The target is the growth inhibitor PemK from Pseudonocardiales, or possibly one domain of it.

Target sequence: MRRGELWRSPSSIRDRVVLLVTSQTLIDQGVTMLYAVEATADDPGPSLLTIPVLVAGQQHWLNIQRGLTRVYRGNLTESYGMAGPAVLEQLDALLRVALDL

Starting antibody Fv, numbered sequentially along each chain: VH: DVQLQESGPSLVKPSQTLSLTCSVTGDSIESGYWSWIRKFPGNRLEYMGYVLNSRSPYYNPSLKSRISITRDTSKNQYYLDLNSVTTEDTATYYCANEPLHYWGQGTLVTVSA VL: DIVLTQSPATLSVTPGNSVSLSCRASQSVHGLLHWYQQKSHESPRLLIKYATKRDSGIPSRFRGRGRGTRFRLSINSVETEDFGMYFCQQGLKLPVTFGGGTKLEIK

The predicted pose of the binder on its target:
């Protein structure tokens, strides 16, 4: 399990895909609650604050405005692999904007 | 690595439609922002818009519905159509990938009677 | 639209000396500011992304700094291949906008 990995995270409401953003140091320590950004298949419309990503060959979007959330490690069911370095770099920049860091 | 190449006419008459093609190799256009930018005489750059997929283009409001950006994923190409051109549309046109990392070589389009 | 103002418009330098180029945004763009080099008859080349990060293959003599509305590009020990145009670009709000550019030329 790595920072930047896309995971299936089902909930009682919907089947979700999330990208893990918790630091690798905390992930390696076995923390049970992880910060993530939801990747949705719904087209968000024109915005520079969403990041396109393919999940199992299907178009998704990372959205820091609506999709920053927490997930339990135990609720993650399937890995879709790493989002890639360009996506992570862009996401890190947008998280800094969202959190004023 | 990703390469982009513009193609199309170098001369267009006023009132006609400027139509350009961007051919992409080394990556799929199915994801990411695929953009058109132009550089006017005098080094002013203008972002024209992007296509992300066939349902979600963005167009700069400065172009007032004159612009259409479309794609053909089976050819790994995307397109610019700019309607009703005037001499003020004379520029070098670039295709580019977002975040504007990969750029085509550019193609000069002159609008002249 | 977010206006980016670059200064100076032209900067003359002897190779080996160092320079600093300025980009000012009309409103905060946080760290979403990028720098490009464009040489004669070439397309723009990404130098610095997200204000401070060099793109792959960019020499360490290029350094970016700034956040918010004030940004600078520094070139330490300018080399002959560095002459050309430099543009800043903001990536926070649509439409994407560019600065008017700084021409770096041999003194």
């Amino acid at each position: 399990m790595r920072r930047g990995e896309l995971w299936r995270s089902p909930s009682s409401i919907r089947d979700r895909v999330v990208l893990l953003v918790t630091s690798q140091t905390l992930i390696d320590q076995g923390v049970t609650m992880l910060y993530a950004v939801e990747a949705t298949a719904d087209d968000p419309g024109p915005s520079l604050l969403t990041i396109p990503v393919l999940v199992a060959g299907q178009q998704h979007w990372l959205n820091i405005q609506r999709g920053l959330t927490r997930v339990y490690r135990g609720n993650l069911t399937e890995s879709y692999g790493m989002a890639g370095p360009a996506v992570l770099e862009q996401l890190d920049a947008l998280l800094r904007v969202a959190l004023d860091l | 690595d990703v390469q982009l190449q513009e193609s199309g006419p170098s001369l267009v008459k006023p009132s006609q439609t400027l139509s350009l093609t961007c051919s992409v190799t080394g990556d799929s256009i199915e994801s990411g922002y695929w953009s058109w930018i132009r550089k006017f005489p005098g080094n002013r750059l203008e972002y024209m818009g992007y296509v992300l997929n066939s349902r979600s283009p963005y167009y700069n409001p400065s172009l007032k519905s004159r612009i259409s950006i479309t794609r053909d994923t089976s050819k790994n190409q995307y397109y610019l159509d700019l309607n009703s051109v005037t001499t003020e549309d004379t520029a070098t046109y670039y295709c580019a990938n977002e975040p504007l990392h990969y750029w085509g070589q550019g193609t000069l389009v002159t609008v002249s009677a | 639209d977010i206006v980016l103002t670059q200064s100076p418009a032209t900067l003359s330098v002897t190779p080996g000396n160092s320079v600093s180029l300025s980009c000012r945004a009309s409103q905060s763009v946080h760290g979403l500011l990028h720098w490009y080099q464009q040489k004669s008859h070439e397309s723009p080349r990404l130098l610095i992304k997200y204000a401070t990060k060099r793109d792959s293959g960019i020499p360490s003599r290029f350094r970016g700094r700034g956040r918010g509305t004030r940004f600078r590009l520094s070139i330490n020990s300018v080399e002959t291949e560095d002459f050309g145009m430099y543009f800043c670009q903001q990536g926070l709000k649509l439409p994407v906008t560019f600065g008017g550019g700084t021409k770096l030329e041999i003194k």

All structures and binding effects described here are model predictions, and experiments might show something different.

The first step combined heavy-chain N53D with light-chain L32K. Asn53, in CDR-H2, had only grazed the target's Asp43 and Trp61, while Leu32, in CDR-L1, had packed against Ala93, Leu94 and Val97 on a target helix. The modelled interface deteriorated sharply, leaving no reliable pose, and the starting design remained the baseline. Lysine probably suited that nonpolar patch poorly, and the aspartate may have repelled Asp43, but the two effects could not be separated.

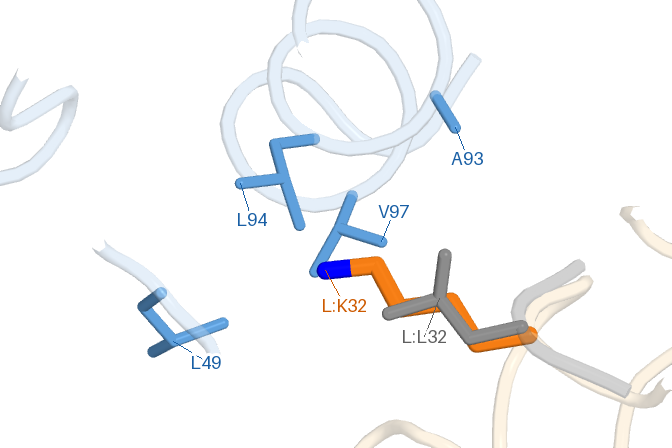
Light-chain L32K is laid onto the earlier pose beside Leu49, Ala93, Leu94 and Val97, with the old side chain gray, the new one orange and target residues blue. Throughout, dashed lines are the polar contacts of just the one model drawn; a bond that most other predictions lack is treated as absent in the text.

The second step paired heavy-chain S31D with light-chain L92F. Ser31, in CDR-H1, had rested on the target's Leu54, and Leu92, in CDR-L3, had lightly touched its Leu48, Leu49 and Val97. A steep deterioration of the modelled interface followed, and the pair was dropped. With no dependable pose to inspect, either the added charge or the bulkier ring could have been responsible.

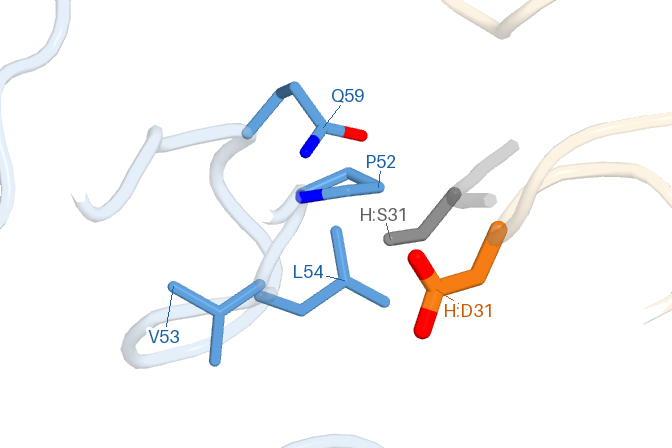
Heavy-chain S31D is shown with the target's Pro52, Val53, Leu54 and Gln59.

Next came heavy-chain N53M and light-chain Y50R. Asn53 lay at the margin of the target's Asp43 and Trp61, whereas Tyr50, in CDR-L2, lay against its Glu89, Gln90 and Ala93. The modelled interface became far worse, with no credible pose, and neither mutation was kept. Although arginine could in principle pair with Glu89, it may have been a poor substitute for a broad ring covering the helix. The methionine's share was unknown.

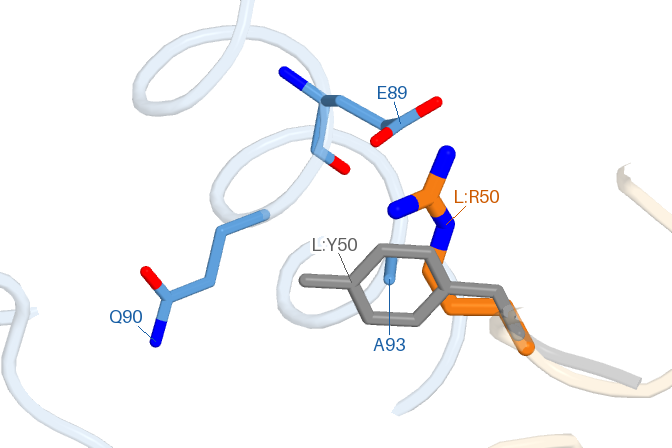
Light-chain Y50R is laid onto the earlier pose near the target's Glu89, Gln90 and Ala93.

The fourth step changed neighbours in CDR-L3 through light-chain K93R and L94F. Lys93 had brushed the target's Leu48, and Leu94 had nestled against the loop formed by Pro46, Ser47 and Leu48. Here the modelled interface deteriorated severely and no pose could be trusted, so the baseline stood. Both mutations preserved chemical character while adding size, which suggested that space beside this loop was limited.

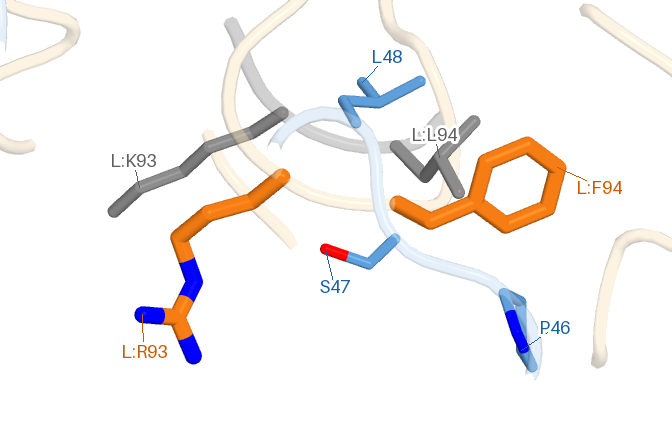
Light-chain L94F and K93R are shown with the target's Pro46, Ser47 and Leu48.

Heavy-chain E30T was then tried with light-chain H30K. Glu30 had made glancing contact with the target's Leu54 and Gln59, and His30 had packed on its Val97. The pair was rejected after a large deterioration in the modelled interface, again without a reliable pose. A flexible, charged lysine might have covered the valine less well than the histidine ring, although this step did not isolate it.

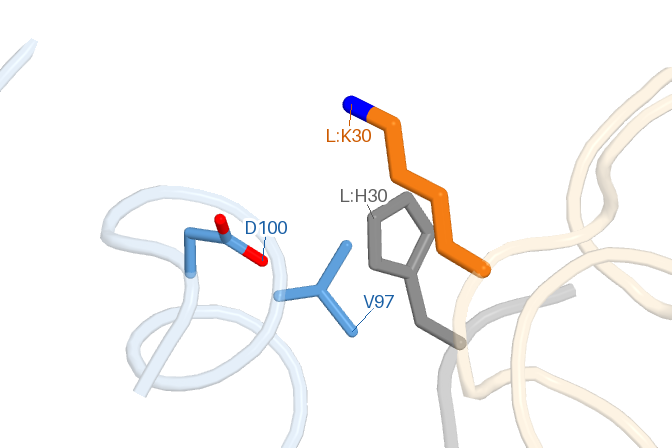
Light-chain H30K is shown near the target's Val97 and Asp100.

The sixth step made a single mutation, heavy-chain R55G, at a CDR-H2 arginine that had barely reached the target's Asp43. The modelled interface improved, and this design became the baseline. Glycine made no steady contact itself, but heavy-chain Glu30, Ser54 and Glu98 now packed on the target's Leu54, Gln59 and Ala86, respectively. Heavy-chain Ser31 lost its packing on Leu54, as did light-chain Val96 on Leu48. The benefit was probably indirect, with glycine's backbone freedom letting the loop settle differently.

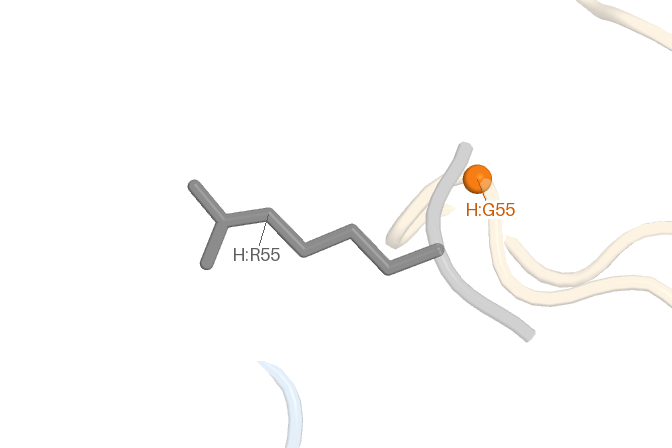
Heavy-chain R55G is shown with the old binder laid onto the new pose and no target residue near enough to draw.

Light-chain G31E and G91A followed. Gly31, in CDR-L1, had no steady contact with the target, and Gly91, in CDR-L3, had only skimmed its Leu48. Together they improved the modelled interface and were carried forward. Glu31 packed against the target's Ala93 and Arg96 and formed a salt bridge with the arginine, while Ala91 still scarcely touched Leu48. Heavy-chain contacts shifted too, with Ser31 returning to Leu54. The new charge pair was the most visible explanation, though alanine might also have helped by stiffening its loop.

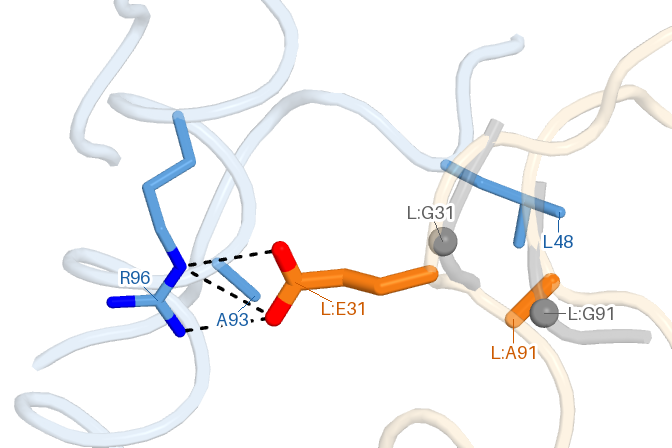
Light-chain G31E and G91A are shown with the target's Leu48, Ala93 and Arg96.

The eighth step tested heavy-chain S31D alone, replacing the serine that lay on the target's Leu54. The modelled interface was essentially unchanged, and the mutation was not adopted. Asp31 packed on the target's Val53 and Val87 and hydrogen-bonded to the backbone of Leu54, but heavy-chain Ser54 lost a hydrogen bond to Asp43 amid other rearrangements. Gains and losses may have cancelled. Since aspartate was tolerated here, light-chain L92F became the likelier culprit in the second step, albeit on a different baseline.

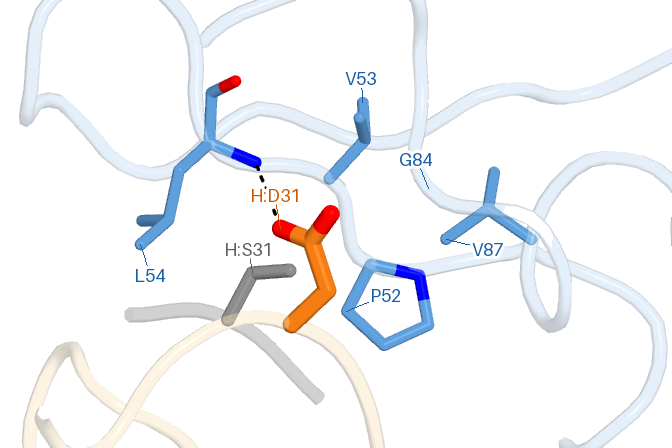
Heavy-chain S31D is shown with the target's Pro52, Val53, Leu54, Gly84 and Val87, the old binder laid onto the new pose.

The ninth step joined heavy-chain E30T and N53Y. In the baseline, Glu30 only grazed the target's Leu54, Gly57 and Gln59, and Asn53 had no steady partner. An improvement in the modelled interface made this the new baseline. Tyr53 packed on Leu54, which Thr30 touched lightly. Heavy-chain Ser54 exchanged its hydrogen bond to the target's Asp43 for a backbone hydrogen bond to Gln59, and heavy-chain Tyr33 and Leu52 gained packing on Leu48 and Pro52 while giving up Trp61 and Pro44. An aromatic ring covering the exposed leucine was a plausible source of the gain, though neither mutation was tested alone. Threonine's acceptance also cast more suspicion on light-chain H30K in the fifth step.

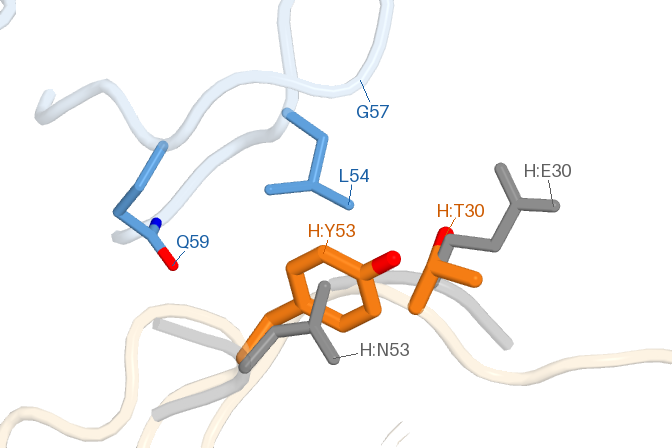
Heavy-chain N53Y and E30T are shown with the target's Leu54, Gly57 and Gln59, the old binder laid onto the new pose.

Heavy-chain S31D was next combined with heavy-chain L100K. Ser31 by now only brushed the target's Pro52, Val53 and Leu54, while Leu100, in CDR-H3, packed on its Ala86. The modelled interface held about level, so the baseline was retained. Asp31 again reached Val53, Val87 and the Leu54 backbone, but Lys100 barely met Ala86. Either a gain offset a loss, or neither mutation mattered much.

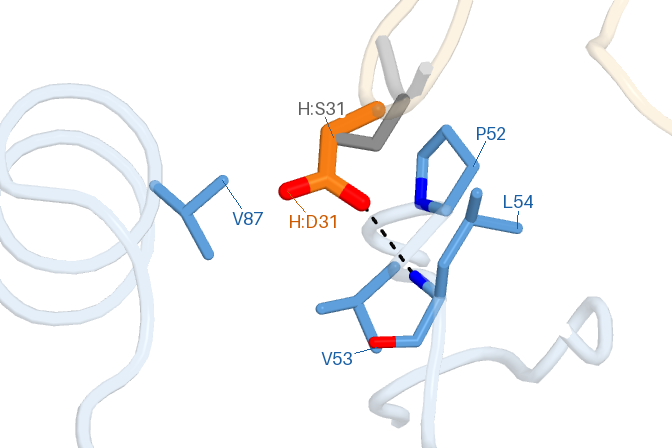
Heavy-chain S31D is shown with the target's Pro52, Val53, Leu54 and Val87.

The eleventh step introduced heavy-chain L52F and Y58L in CDR-H2. Leu52 had packed against the target's Pro52 and Trp61, and Tyr58 against its Pro46. This pair made the modelled interface much worse and was discarded. Leu58 still met Pro46, but Phe52 lay on Gly45 and Pro46, away from the leucine's partners. Heavy-chain Tyr53 moved from the target's Leu54 to Trp61, and heavy-chain Ser54 lost its backbone hydrogen bond to Gln59. The ring apparently did not fit the leucine's place and displaced the loop, although the smaller side chain at position 58 may have contributed.

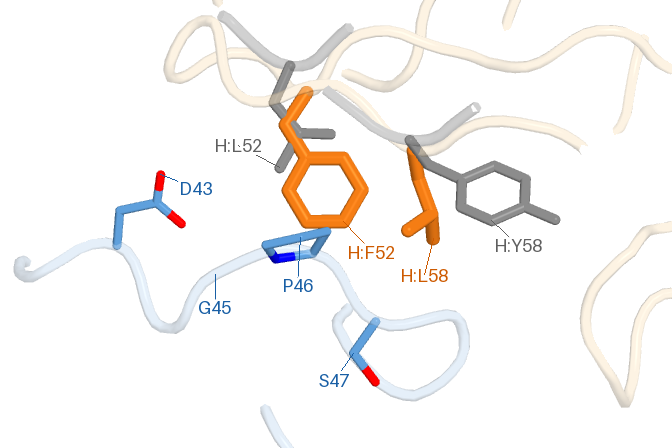
Heavy-chain L52F and Y58L are shown with the target's Asp43, Gly45, Pro46 and Ser47, the old binder laid onto the new pose.

Heavy-chain P57T then replaced a CDR-H2 proline that had only just touched the target's Pro46. There was no appreciable change in the modelled interface, and the proline stayed. Threonine made the same faint contact, suggesting that this peripheral position depended little on proline's rigidity.

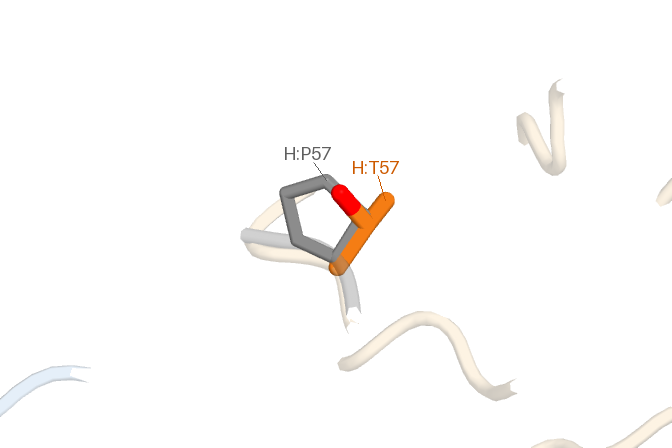
Heavy-chain P57T is shown with no target residue close enough to draw.

The thirteenth step coupled heavy-chain S31D with heavy-chain E98Q. Ser31 was in light contact with the target's Pro52, Val53 and Leu54, and Glu98, in CDR-H3, had no steady contact. The modelled interface improved, and both mutations entered the baseline. Asp31 once more packed on Val53 and Val87 and hydrogen-bonded to the Leu54 backbone. Gln98 found no steady partner, and heavy-chain Leu100 lost its packing on Ala86. These contacts did not explain the gain, since Asp31 had made the same ones without benefit. Removing a negative charge may have helped near an acidic stretch of the target, alone or in concert with the aspartate.

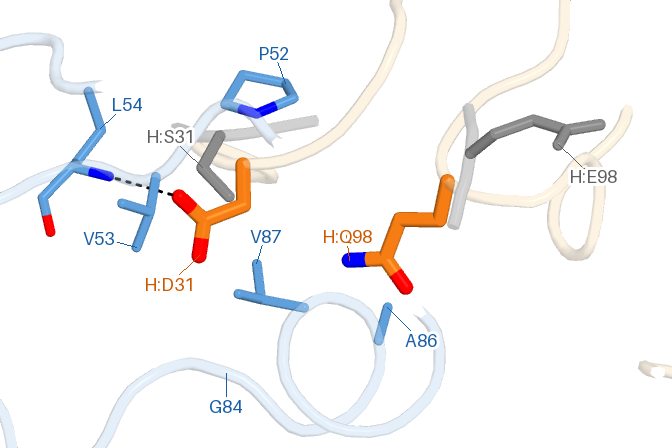
Heavy-chain S31D and E98Q are shown with the target's Pro52, Val53, Leu54, Gly84, Ala86 and Val87.

Heavy-chain L52F was then paired with light-chain L92W. Leu52 had sat against the target's Pro52 and Trp61, and Leu92 had skimmed its Leu48 and Leu49. The modelled interface deteriorated greatly, and the baseline was kept. Trp92 packed on Leu49 and Val97, while Phe52 met Gln59 and Trp61 but left Pro52. Heavy-chain Asp31 lost Val87 and its hydrogen bond to Leu54, and heavy-chain Tyr33 lost Leu48. The larger rings probably made their local contacts at the expense of the overall fit, and either could have been at fault.

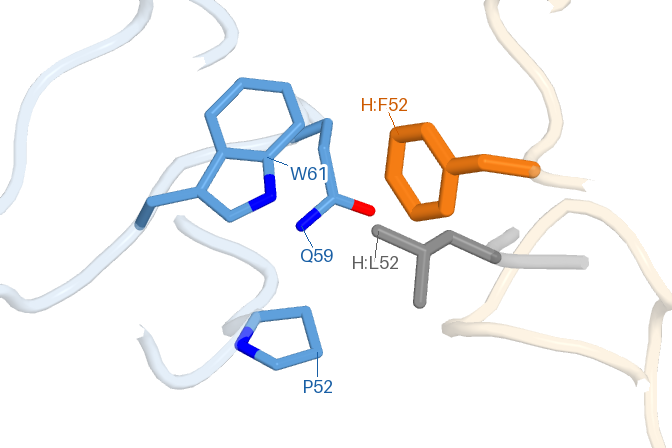
Heavy-chain L52F is shown with the target's Pro52, Gln59 and Trp61.

The fifteenth step combined heavy-chain L52S with light-chain A91L. Leu52 had packed on the target's Pro52 and Trp61, while Ala91 had scarcely touched its Leu48. The result was a far poorer modelled interface, and both mutations were set aside. Ser52 made no steady contact, and Leu91 gained nothing on Leu48. Heavy-chain Tyr53 picked up Gln59 and Trp61, but heavy-chain Asp31 and Tyr33 suffered the same losses as in the previous step. Taken with the phenylalanine variants, this suggested that position 52 needed leucine's size and shape, although crowding at light-chain position 91 could not be excluded.

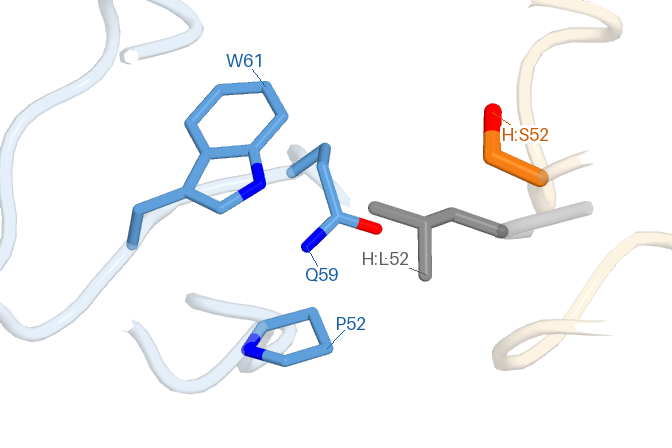
Heavy-chain L52S is shown with the target's Pro52, Gln59 and Trp61.

The best design was the baseline from the thirteenth step, carrying heavy-chain E30T, S31D, N53Y, R55G and E98Q with light-chain G31E and G91A. Its modelled interface was far better than the starting one and was predicted with confidence.

Final sequence: VH: DVQLQESGPSLVKPSQTLSLTCSVTGDSITDGYWSWIRKFPGNRLEYMGYVLYSGSPYYNPSLKSRISITRDTSKNQYYLDLNSVTTEDTATYYCANQPLHYWGQGTLVTVSA VL: DIVLTQSPATLSVTPGNSVSLSCRASQSVHELLHWYQQKSHESPRLLIKYATKRDSGIPSRFRGRGRGTRFRLSINSVETEDFGMYFCQQALKLPVTFGGGTKLEIK

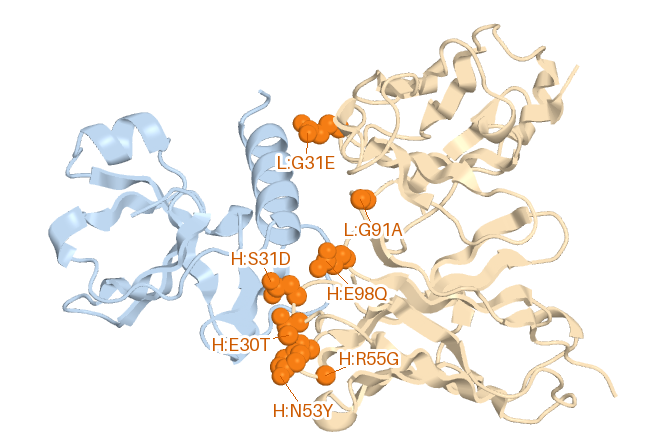
The whole final complex is shown with the target pale blue, the binder pale orange and side chains that differ from the start as orange spheres.

Against this target, the predictions favored nonpolar cover bordered by complementary charges. On the target helix, light-chain His30 and Leu32 covered Val97, Leu32 also met Leu94, and Tyr50 lay across Glu89, Gln90 and Ala93. Around them, acidic light-chain Glu31 paired with the target's Arg96, and the basic light-chain framework residues Lys49 and Arg67 paired with Glu89 and Asp100. On the target's strands, the favored arrangement was a leucine at heavy-chain 52 against Pro52 and Trp61, a tyrosine at heavy-chain 53 on Leu54, and an aspartate at heavy-chain 31 bonding to the Leu54 backbone, accompanied by neutral Gln98. Heavy-chain Tyr33 and Tyr58 and light-chain Leu94 held the target loop from Pro46 to Leu48, while glycine was preferred to arginine at heavy-chain 55.

The predictions disfavored designs with lysine or arginine at light-chain 30, 32 or 50, aromatic rings at light-chain 92 or 94, leucine at light-chain 91, or a larger or smaller residue at heavy-chain 52. Those warnings all came from paired mutations and so remained inferences. Overall, the predictions favored preserving the well-packed residues and making changes at positions that had barely engaged the target.